Antibody substitutions at an interface with toxin HigB-2

The target was toxin HigB-2 from an unclassified Candidatus Sulfopaludibacter.

Target sequence: MKPTVFATGRYERSAKRLLTNQERADIQDAISANPELHPVVKGTGGVRKARYGRQGKGKSGGVRIIYYYWVSDDEVYLLFIYAKNEQADMSPSDRKAAKAFVEELKRAKEEKRR

Starting antibody Fv, with its heavy chain (HC) and light chain (LC) each numbered sequentially: VH: QVQLQESGPGLVKPSETLSLTCTVSGGSNDKSESWWGWIRQPPGKGLEWIGSIRNKRRVNYNPSLKSRVTISVDTSKNQFSLKMNSMTAADTAVYYCARADGGKRWFSVFWFNFAFEYWGQGTLVTVSS VL: QSALTQPPSVSGAPGQRVAISCTGSSATFDLLGIIHWYQQLPRTAPKLLIYGDDERASGVPDRFSGSQSGTSASLVITGLQPEDEADYFCQSFPLPNGTGVFGTGTKVTVL

Here is the predicted structure of the unmutated complex.
Amino acid sequence: MKPTVFATGRYERSAKRLLTNQERADIQDAISANPELHPVVKGTGGVRKARYGRQGKGKSGGVRIIYYYWVSDDEVYLLFIYAKNEQADMSPSDRKAAKAFVEELKRAKEEKRR
Amino acid sequence: QVQLQESGPGLVKPSETLSLTCTVSGGSNDKSESWWGWIRQPPGKGLEWIGSIRNKRRVNYNPSLKSRVTISVDTSKNQFSLKMNSMTAADTAVYYCARADGGKRWFSVFWFNFAFEYWGQGTLVTVSS
Amino acid sequence: QSALTQPPSVSGAPGQRVAISCTGSSATFDLLGIIHWYQQLPRTAPKLLIYGDDERASGVPDRFSGSQSGTSASLVITGLQPEDEADYFCQSFPLPNGTGVFGTGTKVTVL
């Protein structure tokens, strides 16, 4: 069974601008096939960063996808996407938002276990 | 094409359990990508989401109602149901079933940010002695 | 619980433009929120108008449009017509717990 994929509003709005529909599907499939492959970003509570290229773009046309994988329920949460040529790394505010999301998700999972 | 119809009692006594069924007919039936929801509306008031279910295993409930709500699916009958325990007068409302499909652009769209495209006509449930 | 706040009512003459705001209050709304809009004519079920912030549902005229910025979203009706007199609700999932939240609702009156 494939992981369930969720996306935030921030991810969806940026992905519409940055990626074709086929690229969105390919990237989601790639992450879903091995959601623990990509490195964890320090200080985020387990959020990961994946790197992918874009069709028809130059060497600096890649994107970075920030996501979280909830292992026990096999769920992928796509949080942010940004283009390498627009942003070198997550901003301090993006890191804080990613960490807050993980904490809120943990709370939500604890509520469902009751 | 896709049609949803609520069925169940229109009158429920206080403290008893409401049981509603939504029957699905017509249209495309790619149910593995769809979310099925229950929404209610007290007379003259706004809409309140009760809960949603996908593929029998992904269930989300309104936290304020979670302790007394169960949503389930019967795929053999193209039905999904709502049970709500401990009914009170404050639960008097029109109850709607609804269906949210995944995005048209690819088949694994965000699953907790969905929109209800198909709605039943609604059924009034009155809680009274 | 998170709220999506809308003005209780707005009004306009036929042909005019009206806008309806939908404002999220949760700490995670800016990250998570994608806004959907529903029209509810009197004594009928809600009907999807706009999904994914700005995409029109099938059969919805292009005089309806949606947008989102930060913690707020907007539904705009241009060329207002008598049949647009209805209640309008935004809807989103402003928390990662998967809770759906409808806005407080806006009655549009056509003068």

All structures and binding outcomes here were computed predictions, and none was measured experimentally.

Design 1. HC R105T and LC P96A were introduced into the starting antibody, which served as the first working design. HC R105, in CDR-H3, had no stable target contact, whereas LC P96, in CDR-L3, rested against F101, E104 and L105 of the target's C-terminal helix. The modelled interaction became much weaker, and the pair was discarded. The complex could not be placed reliably, so the new contacts were unknown. Losing the rigid proline ring may have loosened the loop, although the HC substitution could also have contributed.

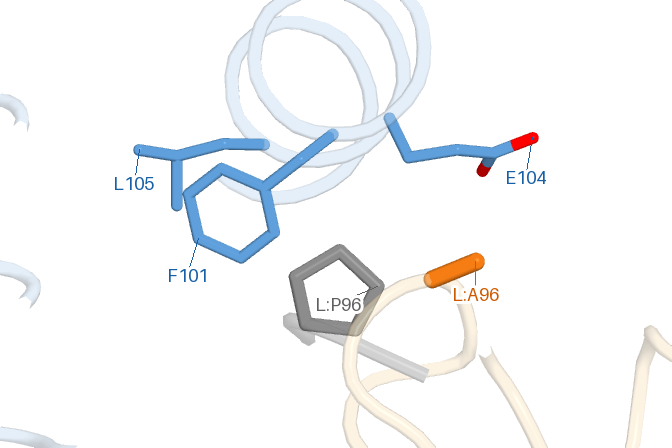
LC P96A near target F101, E104 and L105, with the variant laid onto the earlier pose and the old side chain in gray, the new one in orange and target residues in blue. Throughout, dashed lines are the polar contacts of just the one model drawn; a bond that most other predictions lack is treated as absent in the text.

Design 2. LC D30Q/D54F replaced two aspartates. LC D30, in CDR-L1, grazed target R10 and R13, and LC D54, in CDR-L2, formed a salt bridge with target K16. The design was expected to be a weaker binder and was not kept. LC Q30 made only glancing contacts, LC F54 made no lasting ones, and the backbone hydrogen bonds from LC L31 and L32 to target G9 disappeared. Removing negative charge beside this basic helix was a likely cause.

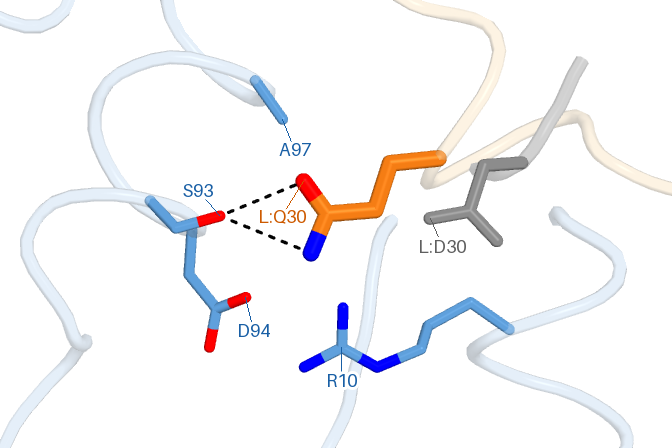
LC D30Q with target R10, S93, D94 and A97.

Design 3. LC L95I/G98H altered two CDR-L3 residues, neither of which had consistently touched the target. The pair was predicted to boost binding and was adopted into the working design. In a shifted pose, LC I95 packed against target F6, A7, T8 and F101, while LC H98 lay against target F6 and hydrogen-bonded to Y77. LC F29 also gained packing on target T8 and L79, though LC L31 lost contacts. Engaging the target's exposed strands probably helped, but the shares of the two substitutions could not be separated.

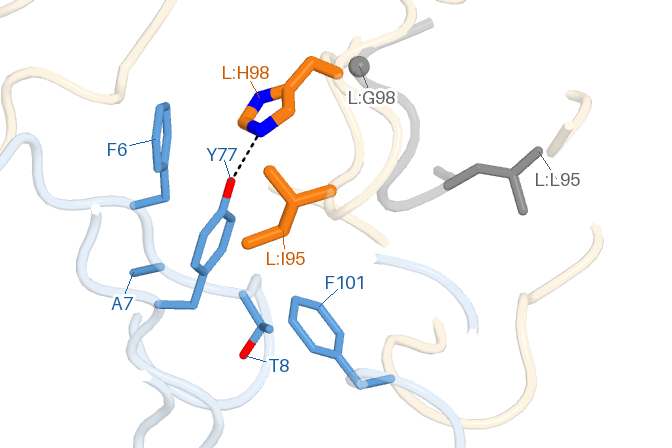
LC L95I/G98H with target F6, A7, T8, Y77 and F101, the old binder laid onto the new pose.

Design 4. In LC F29L/D53Y, the original CDR-L1 phenylalanine had nestled among target T8, L79, F80, A97 and F101, and the CDR-L2 aspartate had paired with target R13. The modelled interaction got weaker, so the working design stood. LC L29 no longer held on to the target, and LC Y53 lay against target E12 and R13 without a salt bridge. Hydrogen bonds from LC D30 and G33 were also lost. Leucine may have been too small for the largely hydrophobic patch, and tyrosine could not complement the arginine's charge.

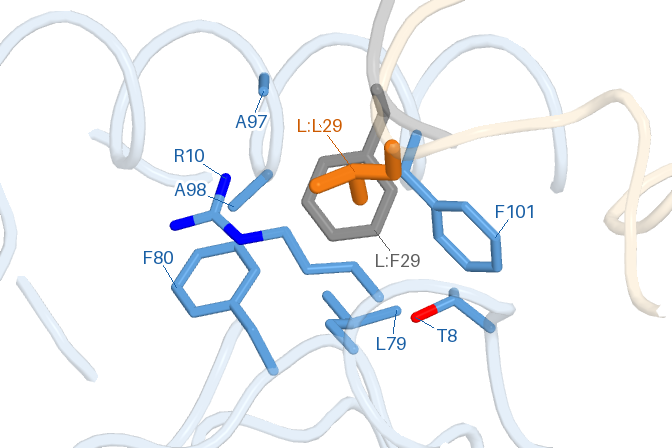
LC F29L with target T8, R10, L79, F80, A97 and F101.

Design 5. HC W111Y was combined with LC F29L. HC W111, in CDR-H3, only brushed target Q28, while LC F29 occupied the patch around target F80 and F101. The combination was expected to reduce affinity and was set aside. Neither new residue kept a stable target contact. The repeated decline with LC F29L suggested a need for the aromatic ring, although this substitution was never tested alone.

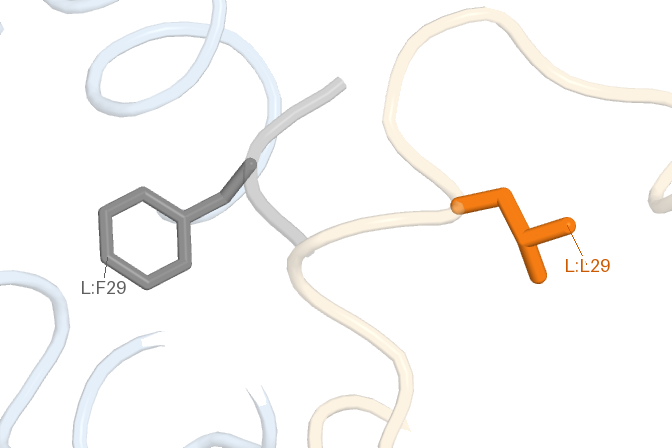
LC F29L, with the old binder laid onto the new pose and no target residue close enough to be drawn.

Design 6. LC L32P/D54G changed a CDR-L1 leucine whose backbone hydrogen-bonded to target R13, together with the aspartate paired with target K16. These substitutions were predicted to be very harmful and were dropped. LC P32 scarcely reached target R13, LC G54 lost the salt bridge, and the neighbouring LC G33 lost its own backbone bond to that arginine. Proline may have distorted the loop just as glycine removed a useful charge.

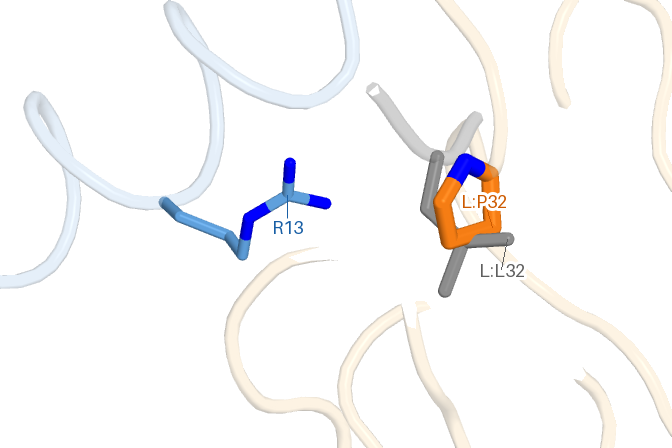
LC L32P with target R13.

Design 7. The substitutions were LC L31E/N97R. LC L31 had no persistent target contact in the working design, and LC N97, in CDR-L3, hydrogen-bonded to target E104. The pair was expected to enhance affinity and was carried forward. LC E31 still made no regular contact, but LC R97 formed salt bridges with target E104 and E111 and packed on A108. The long, positive side chain appeared to suit these glutamates despite the like charge of target R107 nearby. It was the more plausible source of the gain, though a contribution from LC E31 was not excluded.

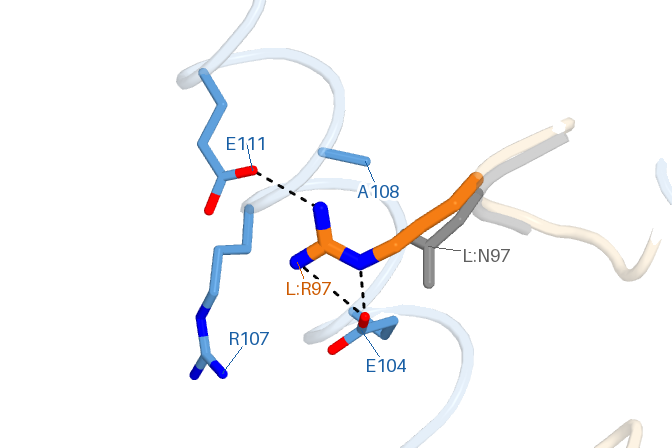
LC N97R with target E104, R107, A108 and E111.

Design 8. HC R58K/F107I involved two peripheral residues: HC R58, in CDR-H2, skimmed target D73, and HC F107, in CDR-H3, skimmed target A25. The pair was predicted to be harmless but no real help, and the working design was retained. HC K58 formed a salt bridge with target D73, and HC I107 lightly touched target N21 and R24. An ion pair at the rim may have added little because water competes well for exposed charges.

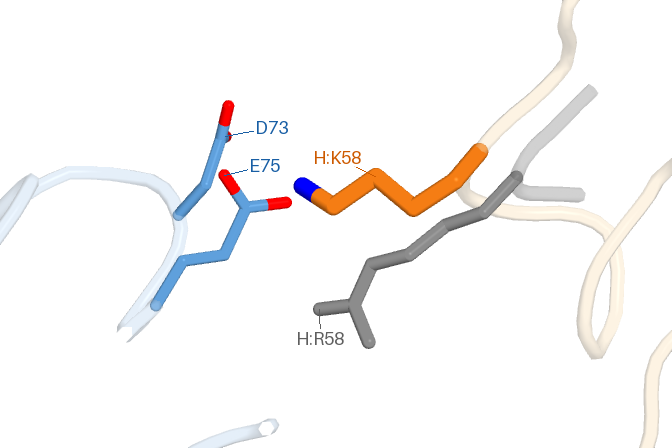
HC R58K with target D73 and E75.

Design 9. HC W111F was paired with LC P96G. The tryptophan now rested on target T4, and the proline on target F101, E104 and L105. The design was expected to be a far weaker binder and was rejected. The pose moved, bringing HC F111 onto target F6, A7 and E12, but LC G96 made only slight contact with the C-terminal helix, and LC R97 lost its hold on target A108 and E111. Flexible glycine may have unsettled the part of CDR-L3 that presented the arginine.

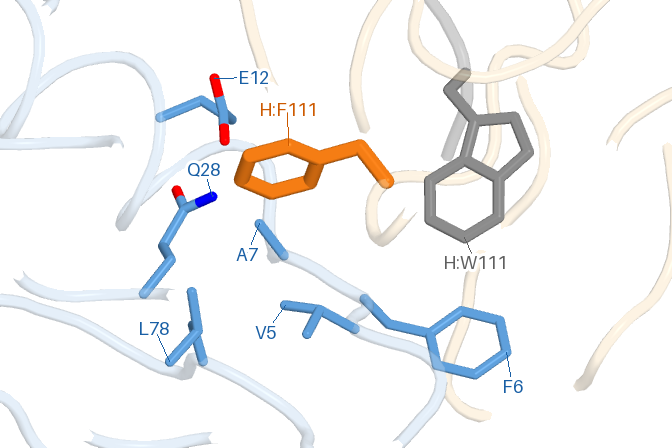
HC W111F with target V5, F6, A7, E12 and Q28, the old binder laid onto the new pose.

Design 10. LC D53W/P96L placed larger hydrophobic residues at the aspartate bridging to target R13 and the proline lying on the C-terminal helix. Together they were predicted to diminish binding sharply, and neither was kept. LC W53 packed on target G9 and E12, displacing LC I34 from G9, while LC L96 touched the same residues as proline had. A new salt bridge from LC E31 to target R13 did not rescue the design. Bulk in place of the aspartate, the loss of proline's backbone restraint, or both could have been responsible.

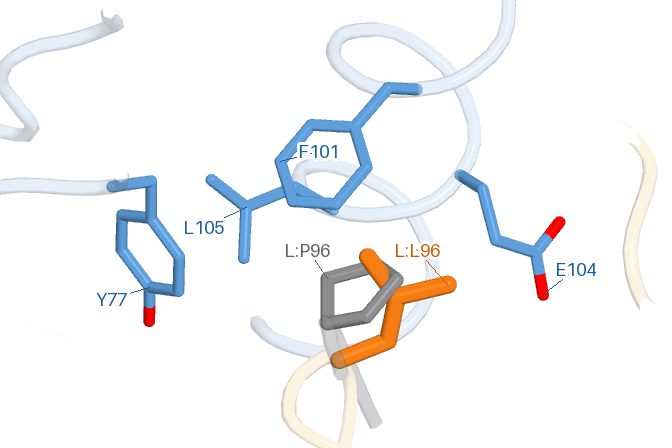
LC P96L with target Y77, F101, E104 and L105.

Design 11. Tyrosines were introduced by HC R54Y and LC I95Y. HC R54, in CDR-H2, had marginal contact with target T4, and LC I95 sat among target F6, A7, T8, Y77 and F101. The modelled interaction weakened, leaving the working design unchanged. HC Y54 packed on target T4, and LC Y95 kept the isoleucine's partners, so the contacts did not explain the decline. Crowding by the ring at LC 95 was one possibility.

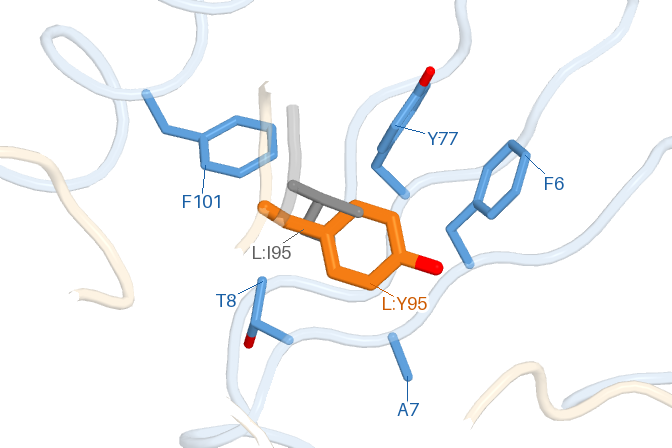
LC I95Y with target F6, A7, T8, Y77 and F101.

Design 12. LC G52D/R97I replaced a CDR-L2 glycine at the fringe of target K16 and the arginine bridging target E104 and E111. A large reduction in affinity was expected, and the pair was abandoned. LC D52 found no stable partner, and LC I97 only grazed target E104 and A108. Isoleucine lacked both the reach and the charge to engage the glutamates, which probably accounted for much of the loss.

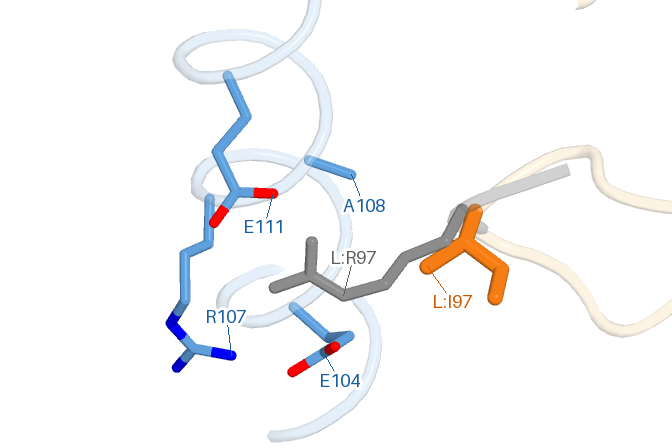
LC R97I with target E104, R107, A108 and E111.

Design 13. In LC L32F/P96I, the leucine had by now only a faint contact with target R13, while the proline still lay on target F101, E104 and L105. The substitutions were predicted to be harmful and were not adopted. The pose shifted as LC F32 packed on target T8, F80, A97 and F101, and LC F29 lost contact with target T8 and L79. LC I96 retained the proline's partners. The new phenylalanine may simply have competed with the existing one, and hydrophobic contact alone again seemed an inadequate replacement for proline.

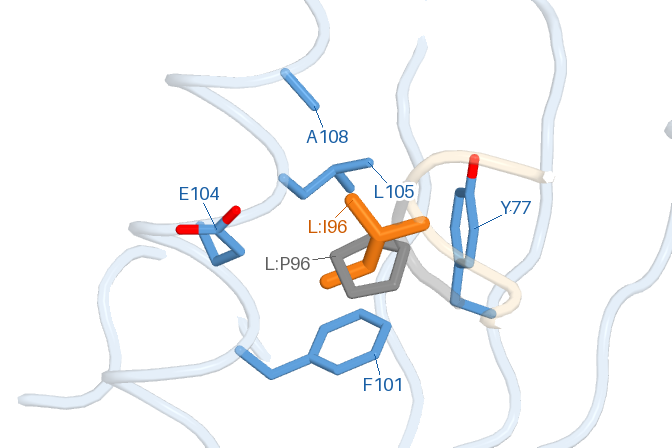
LC P96I with target Y77, F101, E104, L105 and A108.

Design 14. LC I34H/H98K changed a CDR-L1 isoleucine that packed on target G9 and E12 and the histidine resting on target F6 and Y77. Binding was predicted to diminish, and the working design remained in place. LC H34 hydrogen-bonded to the backbone of target A7 and touched E12, but no longer G9. LC K98 kept the histidine's partners and hydrogen-bonded to target Y77, yet came close to target K109. Repulsion between the lysines may have outweighed the new hydrogen bonds.

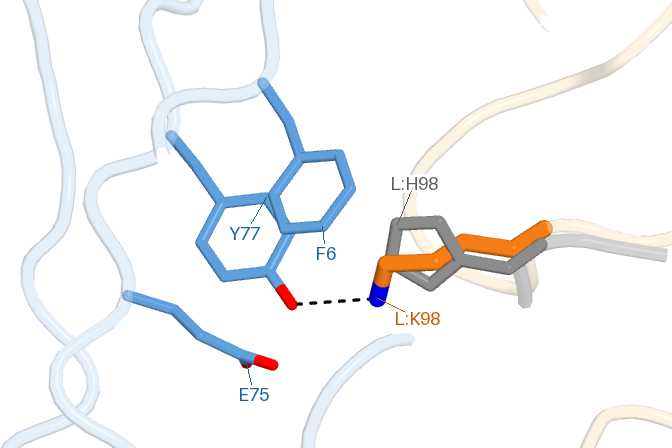
LC H98K with target F6, E75 and Y77.

Design 15. HC F107S was combined with LC I95N. The phenylalanine hardly touched target A25, whereas the isoleucine packed among target F6, A7, T8, Y77 and F101. The modelled interaction got stronger, and this became the working design. HC S107 had no sustained target contact. LC N95 kept the packing on target T8 and F101 and hydrogen-bonded to the backbone of A7. A compact amide may have satisfied that strand edge as isoleucine could not, although removing a little-used phenylalanine may also have helped.

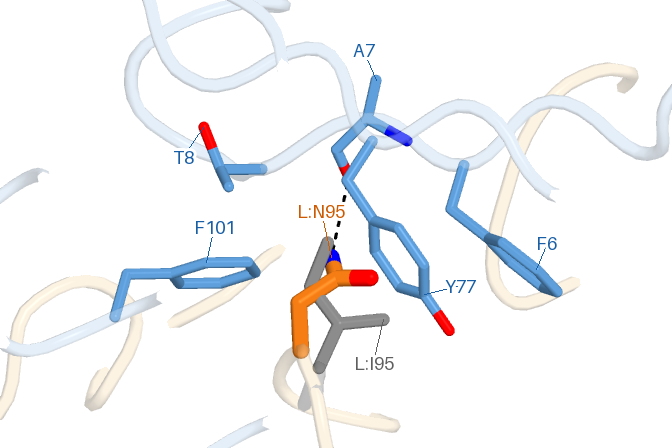
LC I95N with target F6, A7, T8, Y77 and F101.

Design 15 was the best overall. It carried HC F107S and LC L31E/L95N/N97R/G98H, had a confidently modelled interface, and was expected to be a far stronger binder than the starting antibody.

Final sequence: VH: QVQLQESGPGLVKPSETLSLTCTVSGGSNDKSESWWGWIRQPPGKGLEWIGSIRNKRRVNYNPSLKSRVTISVDTSKNQFSLKMNSMTAADTAVYYCARADGGKRWSSVFWFNFAFEYWGQGTLVTVSS VL: QSALTQPPSVSGAPGQRVAISCTGSSATFDELGIIHWYQQLPRTAPKLLIYGDDERASGVPDRFSGSQSGTSASLVITGLQPEDEADYFCQSFPNPRHTGVFGTGTKVTVL

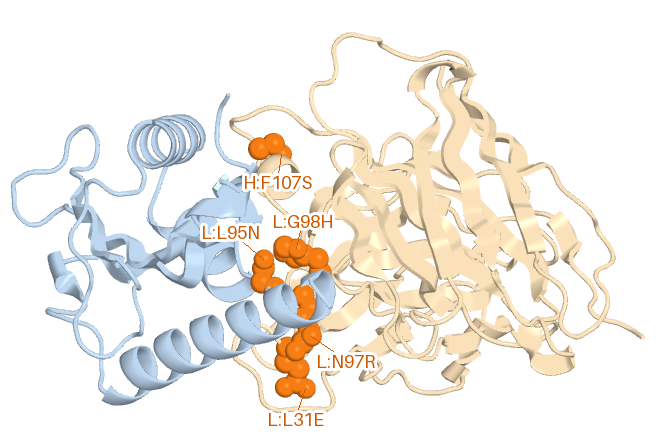
The whole final complex, with the target in pale blue, the binder in pale orange and the side chains that differ from the start as orange spheres.

Because substitutions were always made in pairs, the preferences at single positions remained inferences. The predictions favored an interface carried mainly by the LC, supported by HC W35 and F112 packing on target F6. The hydrophobic patch around target L79, F80 and F101 suited an aromatic residue at LC 29, and the basic helix bearing target R13 and K16 suited aspartates at LC 53 and 54. In CDR-L3, the favored arrangement was a compact hydrogen-bonding asparagine at LC 95 for the target A7 backbone, proline at LC 96 against the C-terminal helix, a long positive arginine at LC 97 for target E104 and E111, and histidine at LC 98 against target F6 and Y77.

The predictions disfavored designs that replaced LC P96, shrank LC F29, or removed the charge of LC D53, D54 or R97. They also argued, more tentatively, against proline or phenylalanine at LC 32, tyrosine at LC 95 and lysine at LC 98 near target K109.